# Mutating a minibinder against a TIGR04348 family glycosyltransferase

The target was a TIGR04348 family glycosyltransferase from Poribacteria bacterium.

Target sequence: MKHNPVVDQKSAQSRKICMVTPAPAYSRKGNRVTALRWARILRQLGHQVVIQQSYQKLKCDLMIALHARRSHESMVHFRRQHANLPLILALTGTDLYGDIHTDKSAQLSLEMADIFVLLQPEGMNQLPSSMHHKAEVIYQSVTPPPGQFQPKRGLFEI

Starting binder sequence: SPAEEKRRVYEGLSETEQEIQQLAYVVFRAQFEKDIREAGLPINPDDLIRAFLPYFAGYMKREAAQ

Computed backbone of the complex, before any changes:
Amino acid sequence: MKHNPVVDQKSAQSRKICMVTPAPAYSRKGNRVTALRWARILRQLGHQVVIQQSYQKLKCDLMIALHARRSHESMVHFRRQHANLPLILALTGTDLYGDIHTDKSAQLSLEMADIFVLLQPEGMNQLPSSMHHKAEVIYQSVTPPPGQFQPKRGLFEI
Amino acid sequence: SPAEEKRRVYEGLSETEQEIQQLAYVVFRAQFEKDIREAGLPINPDDLIRAFLPYFAGYMKREAAQ
């Protein structure tokens, strides 16, 4: 009676992702390009991705926030709605090399996030050594992603 | 060693394939750490990374073979 067939459900791998890319895309070309590219990849991997300029209190499984300072309020609201859901923070430019050294909101965002994403390994030098364990580097390719991806078995089905 | 072989496979992927794998891993890691926190298990992030990198390389080898 203890054996549960729920283990076989493939839909358990699909996640609803709230992605926050703050401030007008025309003034933040790099962050907007990153958000759109990652959303395309994640959708092709089978996830649902909602891109917002600020968190609109949608129910979702995790948040990817871009820019530590500009996304801080969205991260606060997400934590208030979902205290234990995953919160990924991408440190993509002016926040990493500037704001996290001088701005309290950016610094609090570092403490609030579960995982940081850096676009180059040199960005690690901007983080306190105690936070290096939270950082992952994702190299941003200039080549468009392939048109189709199939769900990866094994690693993503754990 | 299996870990070294899987690392070699990952390093042989194109930049686009590596980006896809890295993003997929970050999302997986975030969800897995949530599950561990809900279960109350202490987890060392470095041990987690070391455990999954060889697995990623092997998985991507099967996809790249097509």
């Amino acid at each position: 009676m203890k054996h549960n067939p729920v283990v076989d459900q493939k839909s358990a791998q699909s996640r609803k992702i709230c992605m926050v890319t703050p401030a007008p895309a025309y003034s933040r070309k790099g962050n907007r390009v990153t958000a759109l590219r990652w959303a395309r990849i994640l959708r092709q991997l089978g996830h649902q991705v909602v891109i917002q300029q600020s968190y609109q209190k949608l129910k979702c499984d995790l948040m990817i926030a871009l820019h530590a300072r500009r996304s801080h309020e969205s991260m606060v609201h997400f934590r208030r709605q979902h205290a234990n859901l995953p919160l990924i923070l991408a440190l993509t430019g002016t926040d990493l090399y500037g704001d996290i050294h001088t701005d309290k909101s950016a610094q609090l965002s570092l403490e609030m996030a579960d995982i940081f994403v850096l676009l180059q390994p040199e960005g690690m030098n901007q983080l306190p050594s105690s936070m290096h364990h939270k950082a992952e580097v994702i190299y941003q390719s200039v080549t468009p992603p392939p048109g189709q991806f199939q769900p990866k078995r094994g690693l993503f089905e754990i | 060693s299996p870990a070294e072989e899987k690392r070699r496979v990952y390093e042989g992927l194109s930049e686009t394939e590596q980006e896809i794998q890295q993003l997929a891993y970050v999302v997986f890691r975030a969800q897995f750490e949530k599950d561990i926190r809900e279960a109350g298990l202490p987890i060392n992030p470095d041990d987690l990374i070391r455990a999954f990198l060889p697995y990623f390389a092997g998985y991507m080898k099967r996809e790249a073979a097509q």

All structures and binding outcomes here are predictions, with no experimental measurements behind them.

## E to P at position 19, R to L at position 29

Both mutations fell in the binder's second helix. E19 formed a salt bridge with target R37 and a hydrogen bond to the backbone of S141, while binder R29 paired with target E136 and hydrogen-bonded to the backbone of H133.

The variant was predicted to bind far less avidly than the starting design, which remained the lead. No reliable binding pose emerged. Removing the charges and placing proline within a helix could each explain the loss.

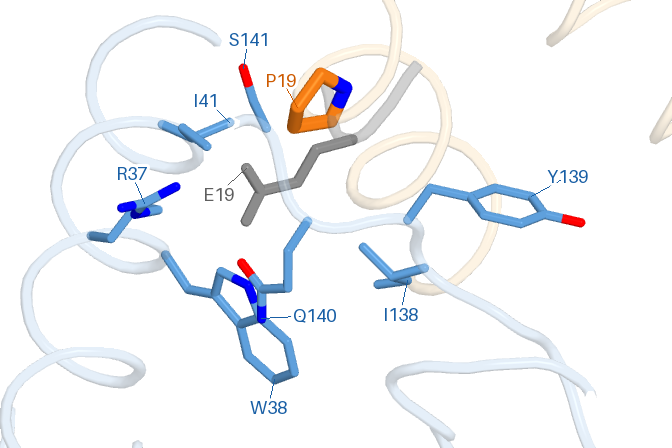
E to P at position 19, with the old side chain gray, the new one orange, and target residues including R37, W38 and S141 blue. In every panel, a dashed line is a polar contact in that particular model; the text follows the consensus of the predictions, so the two can differ.

## A to F at position 24, F to M at position 28

In the second helix, A24 rested against target F156, and binder F28 had no consistent partner. The predicted effect was a probable wash, and neither mutation was kept.

The binder shifted, bringing F24 against target L45 and leaving M28 grazing target K10. Repositioning may have accommodated the larger ring without any net benefit.

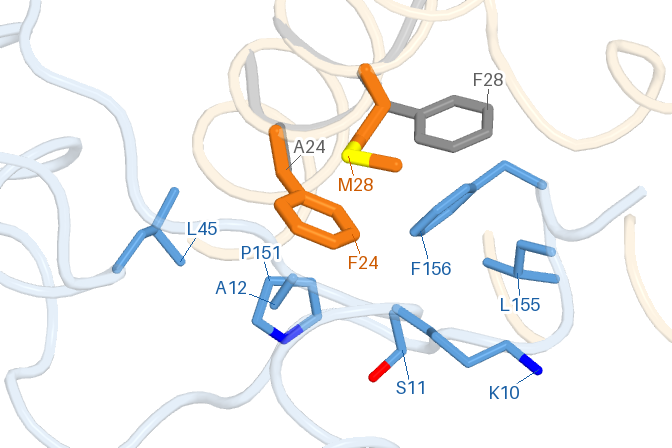
A to F at position 24 and F to M at position 28, with target K10, L45 and F156.

## T to E at position 16, Q to V at position 31

In the same helix, T16 hydrogen-bonded to target S141 and the backbone of T143, and binder Q31 leaned on target R15. Predicted affinity increased, and this variant became the current lead.

In a shifted pose, E16 formed a salt bridge with target R40, V31 still met target R15, and binder K6 paired with target E136. Better charge pairing was a plausible cause, although neither mutation was tested alone.

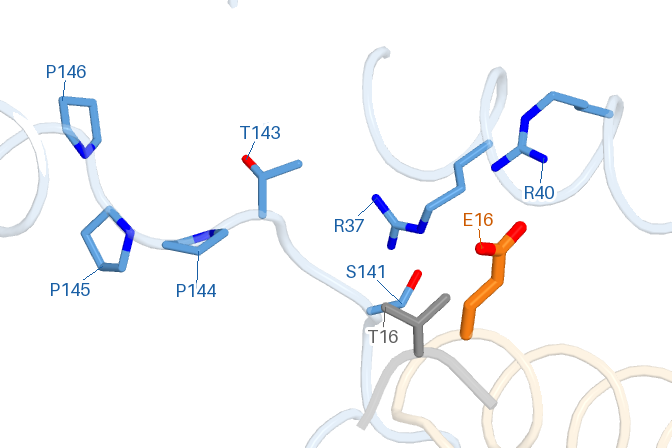
T to E at position 16, with target R40, S141 and T143.

## E to F at position 19, A to F at position 30

Binder E19 paired with target R37 and hydrogen-bonded to target W38 and S141. Binder A30 sat against target P86 and I88. With phenylalanine at both positions, affinity was expected to fall sharply, and the current lead stood.

The variant could not be placed on the target with confidence. Phenylalanine cannot reproduce the polar bonds of glutamate, and a ring at position 30 may also have crowded the interface.

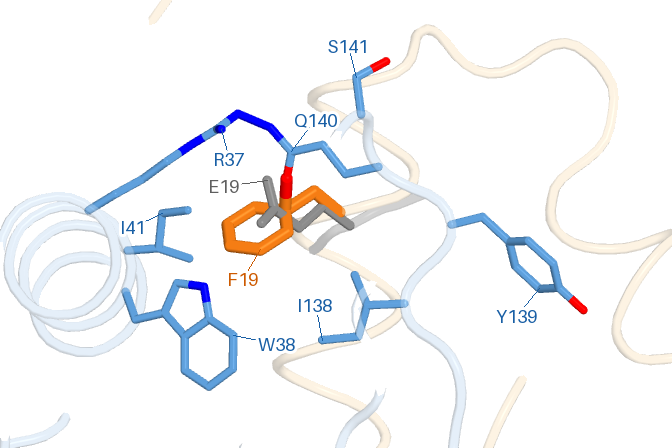
E to F at position 19, with target R37, W38 and S141.

## A to E at position 39, E to Q at position 63

Neither A39 in the binder's second helix nor E63 in its third made lasting contact with the target. The modelled interface was likely far better than that of the current lead, and both mutations were carried forward.

E39 only brushed target V7, as Q63 did target Q44. The pose shifted, however, setting binder A24 and Y59 against target L45 and separating binder K6 from target E136. Added hydrophobic packing may have helped, but the mutated residues' own contacts did not explain so large a gain.

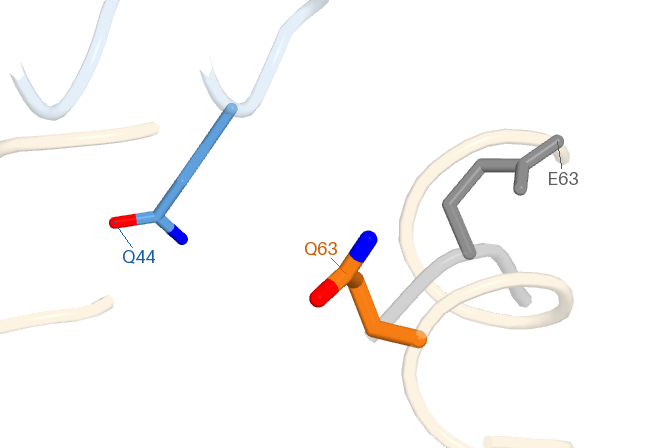
E to Q at position 63 near target Q44, with the old binder superimposed on the new pose.

## A to L at position 24, D to W at position 47

Binder A24 contacted target L45, while D47, in the third helix, skimmed target M1, K2 and H3. The binder bearing L24 and W47 was predicted to stick less well than the current lead and was set aside.

L24 still met target L45, and W47 scarcely reached target N4. Binder K34 came close to target R79, so repulsion between positive charges may have contributed.

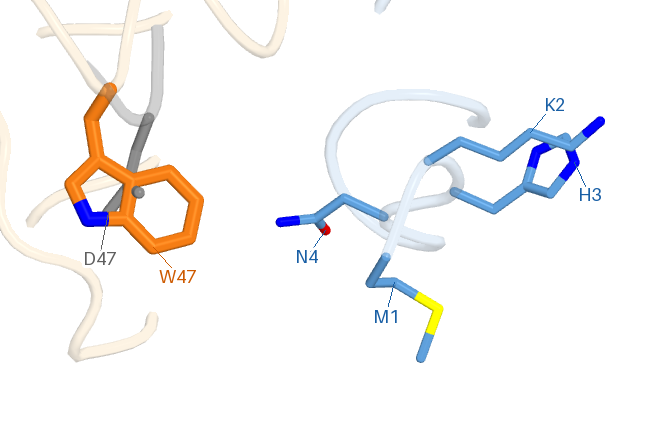
D to W at position 47, with target M1 through N4.

## E to L at position 16, D to N at position 35

Binder E16 held the salt bridge to target R40, and D35, farther along the second helix, lay against target V7 and K10. The variant was predicted to bind about as well as the current lead, which was retained.

L16 settled against target T143 and P146, N35 hydrogen-bonded to target S11, and binder E38 paired with target K10. These contacts may have offset the lost salt bridge.

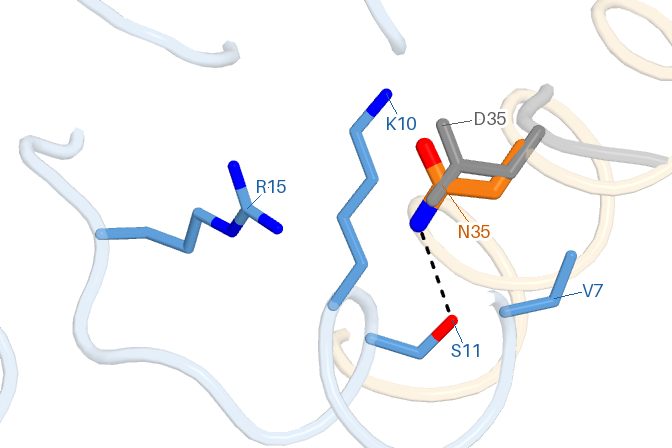
D to N at position 35, with target V7, K10 and S11.

## Y to F at position 10, F to Y at position 28

Y10, in the binder's first helix, lightly touched target Y139, and binder F28 now rested on target S11. The prediction was a large impairment, and the mutations were discarded.

F10 had no stable contact, while Y28 stayed on target S11. Binder Q22 switched its hydrogen bond from the backbone of target V137 to that of Y139, and binder A30 left target P86. These modest changes did not clearly account for the size of the loss.

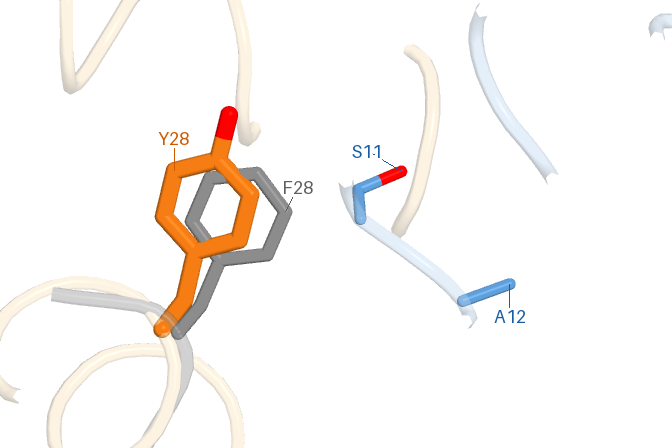
F to Y at position 28, with target S11 and A12.

## K to Q at position 34, I to T at position 36

Late in the second helix, K34 lay across target L85 and P86, and binder I36 met target V7. Computed affinity roughly matched that of the current lead, so neither mutation was adopted.

Q34 hydrogen-bonded to the backbone of target N84, while T36 kept only a faint contact with target V7. Neither the lysine's charge nor the isoleucine's bulk appeared essential.

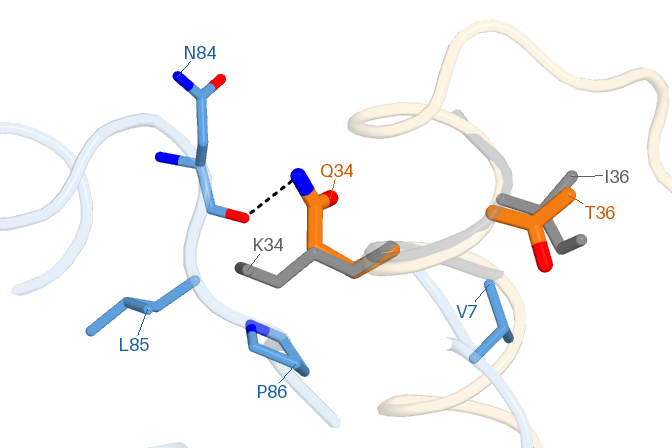
K to Q at position 34 and I to T at position 36, with target V7, N84 and P86.

## A to M at position 30, Q to H at position 63

Binder A30 fitted against target P86 and I88, and binder Q63 grazed target Q44. With M30 and H63 in place, affinity was expected to decrease, and the current lead was kept.

M30 retained the alanine's partners and also reached target D114 and I115, whereas H63 remained marginal. The extra contacts brought no net benefit, perhaps because this spot suited a small side chain, although H63 could also have been responsible.

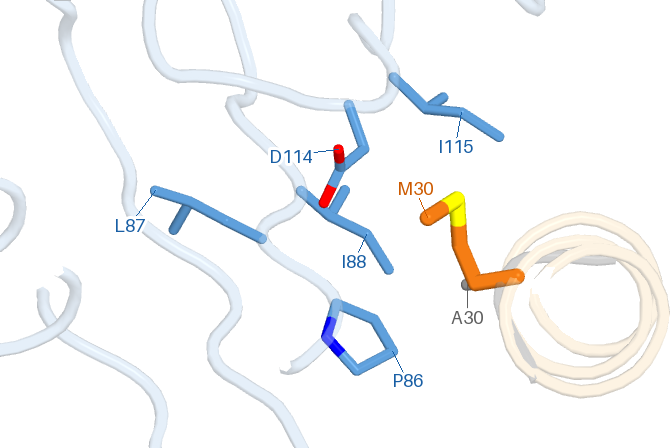
A to M at position 30, with target P86, I88, D114 and I115.

## Q to F at position 22, D to S at position 47

Q22, in the second helix, hydrogen-bonded to the backbone of target V137 and lay against I138. Binder D47 just reached the target's N terminus. The modelled interface was likely far worse than that of the current lead, and the variant was dropped.

F22 still met target I138 but could not form the hydrogen bond, and S47 had no regular partner. The pose shifted, bringing binder K34 near target R79. Both the missing bond and charge repulsion may have mattered.

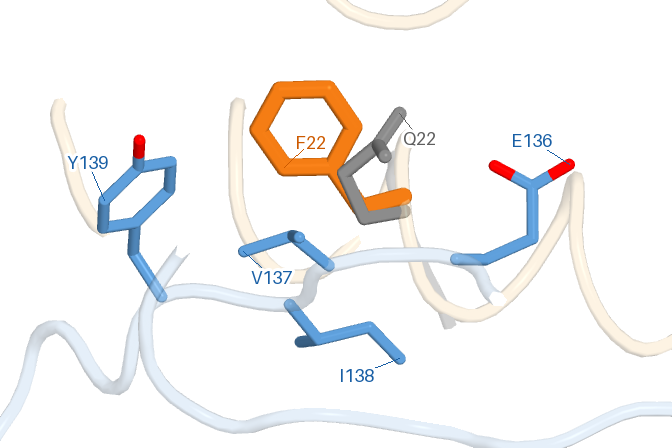
Q to F at position 22, with target V137, I138 and Y139.

## E to F at position 19, R to V at position 50

Binder E19 made its polar bonds to target R37, W38 and S141, while R50, in the third helix, brushed target H3. The binder bearing F19 and V50 was predicted to stick far less well than the current lead and was not kept.

F19 nestled among target R37, W38, I41, I138 and Q140, and V50 grazed target M1. As with the earlier replacements of E19, the result suggested a need for its polar bonds, which packing apparently could not replace.

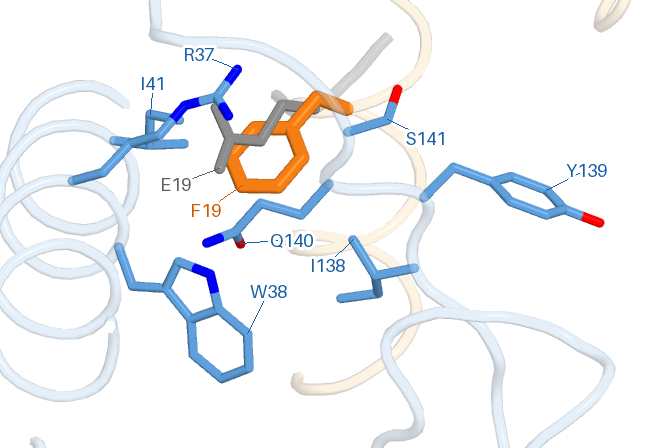
E to F at position 19, with target R37, W38, I41 and Q140.

## F to L at position 28, E to D at position 39

Binder F28 rested on target S11, and binder E39 lightly touched target V7. The variant was predicted to bind far less avidly, leaving the current lead in place.

L28 still met target S11, but the shorter D39 had no persistent contact. Binder Q22, V26 and A30 lost their respective contacts with target V137, V117 and P86. These conservative mutations may together have unsettled the middle of the helix.

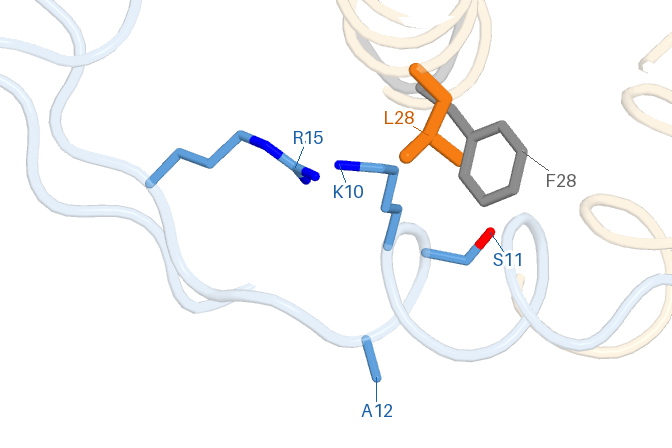
F to L at position 28, with target K10, S11 and R15.

## R to E at position 8, R to K at position 50

R8, in the first helix, had no consistent target partner, and binder R50 only skimmed target H3. The predicted effect was a severe impairment, and neither mutation was retained.

Neither E8 nor K50 engaged the target steadily. Binder K6 regained its salt bridge to target E136, while binder Q22 again traded the backbone of target V137 for that of Y139. The mutated residues' contacts did not explain the result.

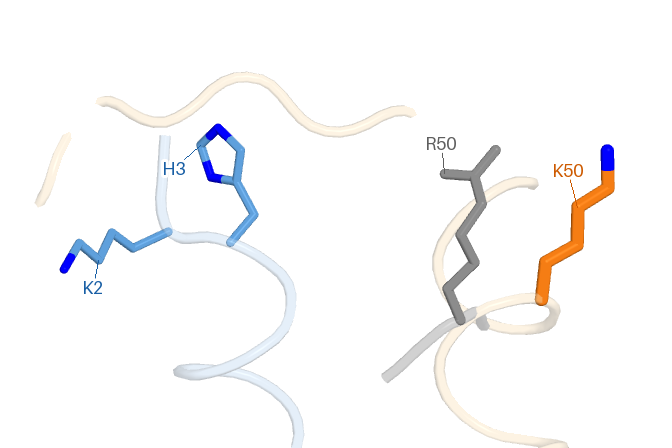
R to K at position 50, with target K2 and H3.

## Q to R at position 22, I to Q at position 36

Binder Q22 bonded to the backbone of target V137, and binder I36 contacted target V7. Predicted affinity was about level with that of the current lead, which stayed unchanged.

R22 preserved the hydrogen bond and lay along target I138 and Y139, while Q36 lost regular contact. Arginine, unlike phenylalanine, can donate hydrogen bonds, which may explain why it was tolerated.

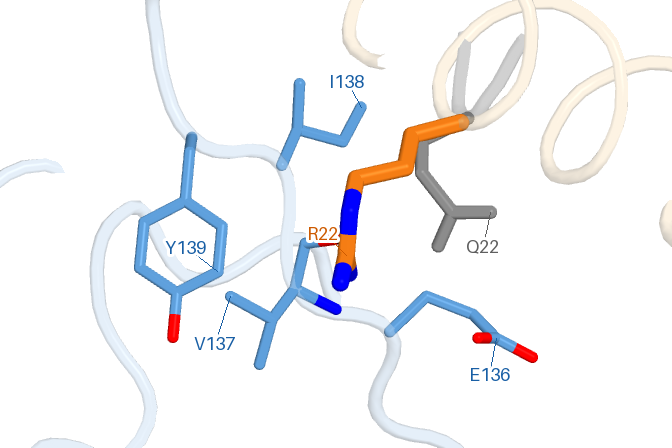
Q to R at position 22, with target V137, I138 and Y139.

## L to H at position 23, E to P at position 39

L23, in the second helix, occupied a hydrophobic patch formed by target W38, I41, L42 and I138. Binder E39 brushed target V7. With H23 and P39, affinity was expected to decline, and the variant was rejected.

H23 no longer reached target L42, and P39 made no lasting contact. A polar ring probably suited this patch less well than leucine, although proline may also have disturbed the helix.

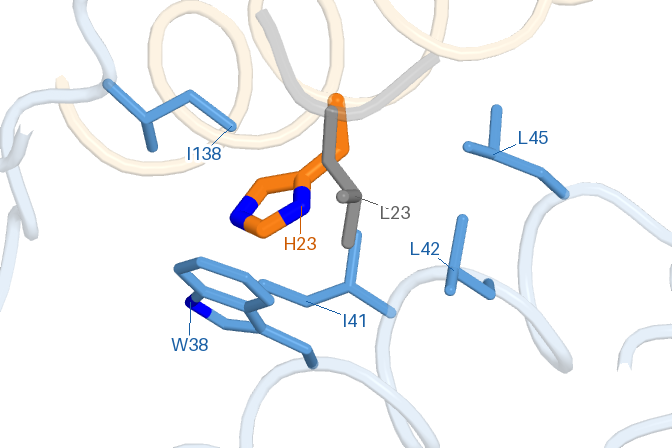
L to H at position 23, with target W38, I41, L42 and I138.

## F to N at position 32, K to H at position 34

Binder F32 touched target V7 and S11, hydrogen-bonding to the latter through its own backbone. Binder K34 lay over target L85 and P86. The modelled interface was likely about equal to that of the current lead, and the mutations were not carried forward.

N32 kept only target V7, but H34 bonded to the backbone of target N84, and binder D35 gained a salt bridge with target R15. The gains and losses may have cancelled.

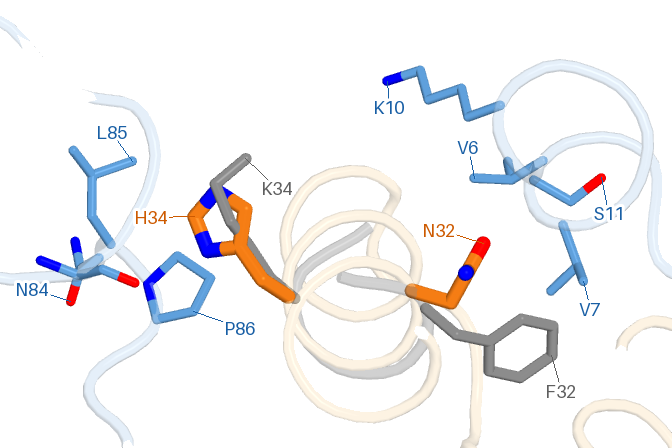
F to N at position 32 and K to H at position 34, with target V7, S11, N84 and P86.

## K to F at position 34, P to R at position 45

Binder K34 contacted target L85 and P86, whereas P45, in the third helix, had no stable partner. The binder bearing F34 and R45 was predicted to stick about as well as the current lead and did not replace it.

F34 covered target N84, L85 and P86, and R45 formed a salt bridge with target E136. Position 34 again seemed permissive, and the new ion pair may only have repaid the cost of shedding water.

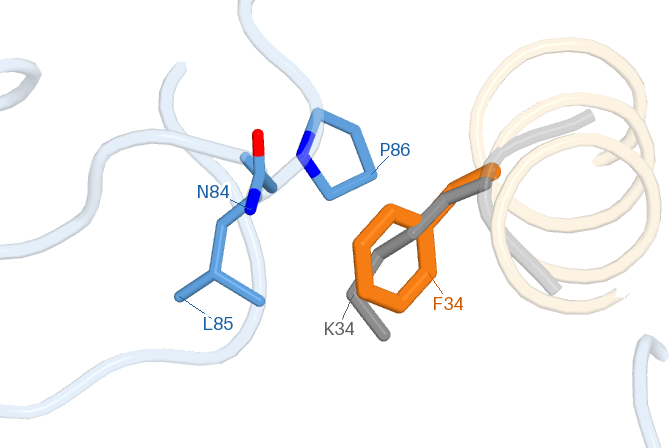
K to F at position 34, with target N84, L85 and P86.

## The final design and the target's preferences

The best design combined T to E at position 16, Q to V at position 31, A to E at position 39 and E to Q at position 63. It was predicted to bind far better than the starting design, with a confidently modelled interface.

Final binder sequence: SPAEEKRRVYEGLSEEEQEIQQLAYVVFRAVFEKDIREEGLPINPDDLIRAFLPYFAGYMKRQAAQ

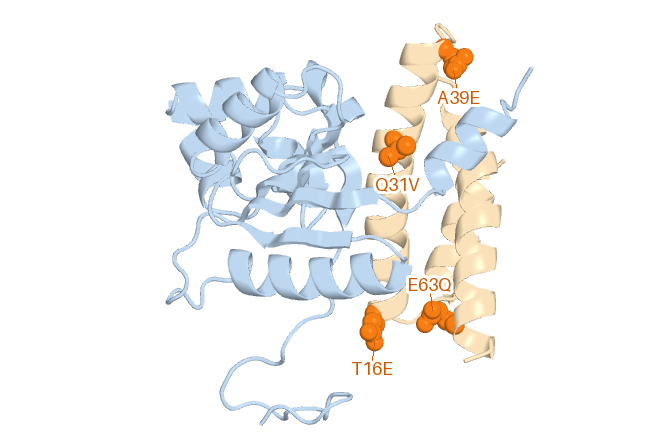
The final complex, with the target pale blue, the binder pale orange and side chains that differ from the start as orange spheres.

Because mutations came in pairs, preferences at single positions remained inferences. The predictions favored an interface carried by the binder's second helix, with glutamate at position 19 for target R37, W38 and S141, and a hydrogen-bond donor at position 22 for the backbone of target V137. They also favored leucine at position 23 in the hydrophobic patch and a small residue at position 30. Binder R29 paired with target E136 in both the starting and final designs, and binder V26, never mutated, supplied further packing.

The favored design also held E16, V31, E39 and Q63, although leucine was tolerated at position 16, and positions 32, 34, 35 and 36 accepted substitutions. Keeping binder F28, E39, D47 and R50 appeared prudent despite their modest contacts, since every variant of the final design that altered one fared worse. The predictions disfavored variants that replaced the polar anchors with aromatic rings, put proline in the second helix, added bulk at position 30 or brought binder K34 close to target R79.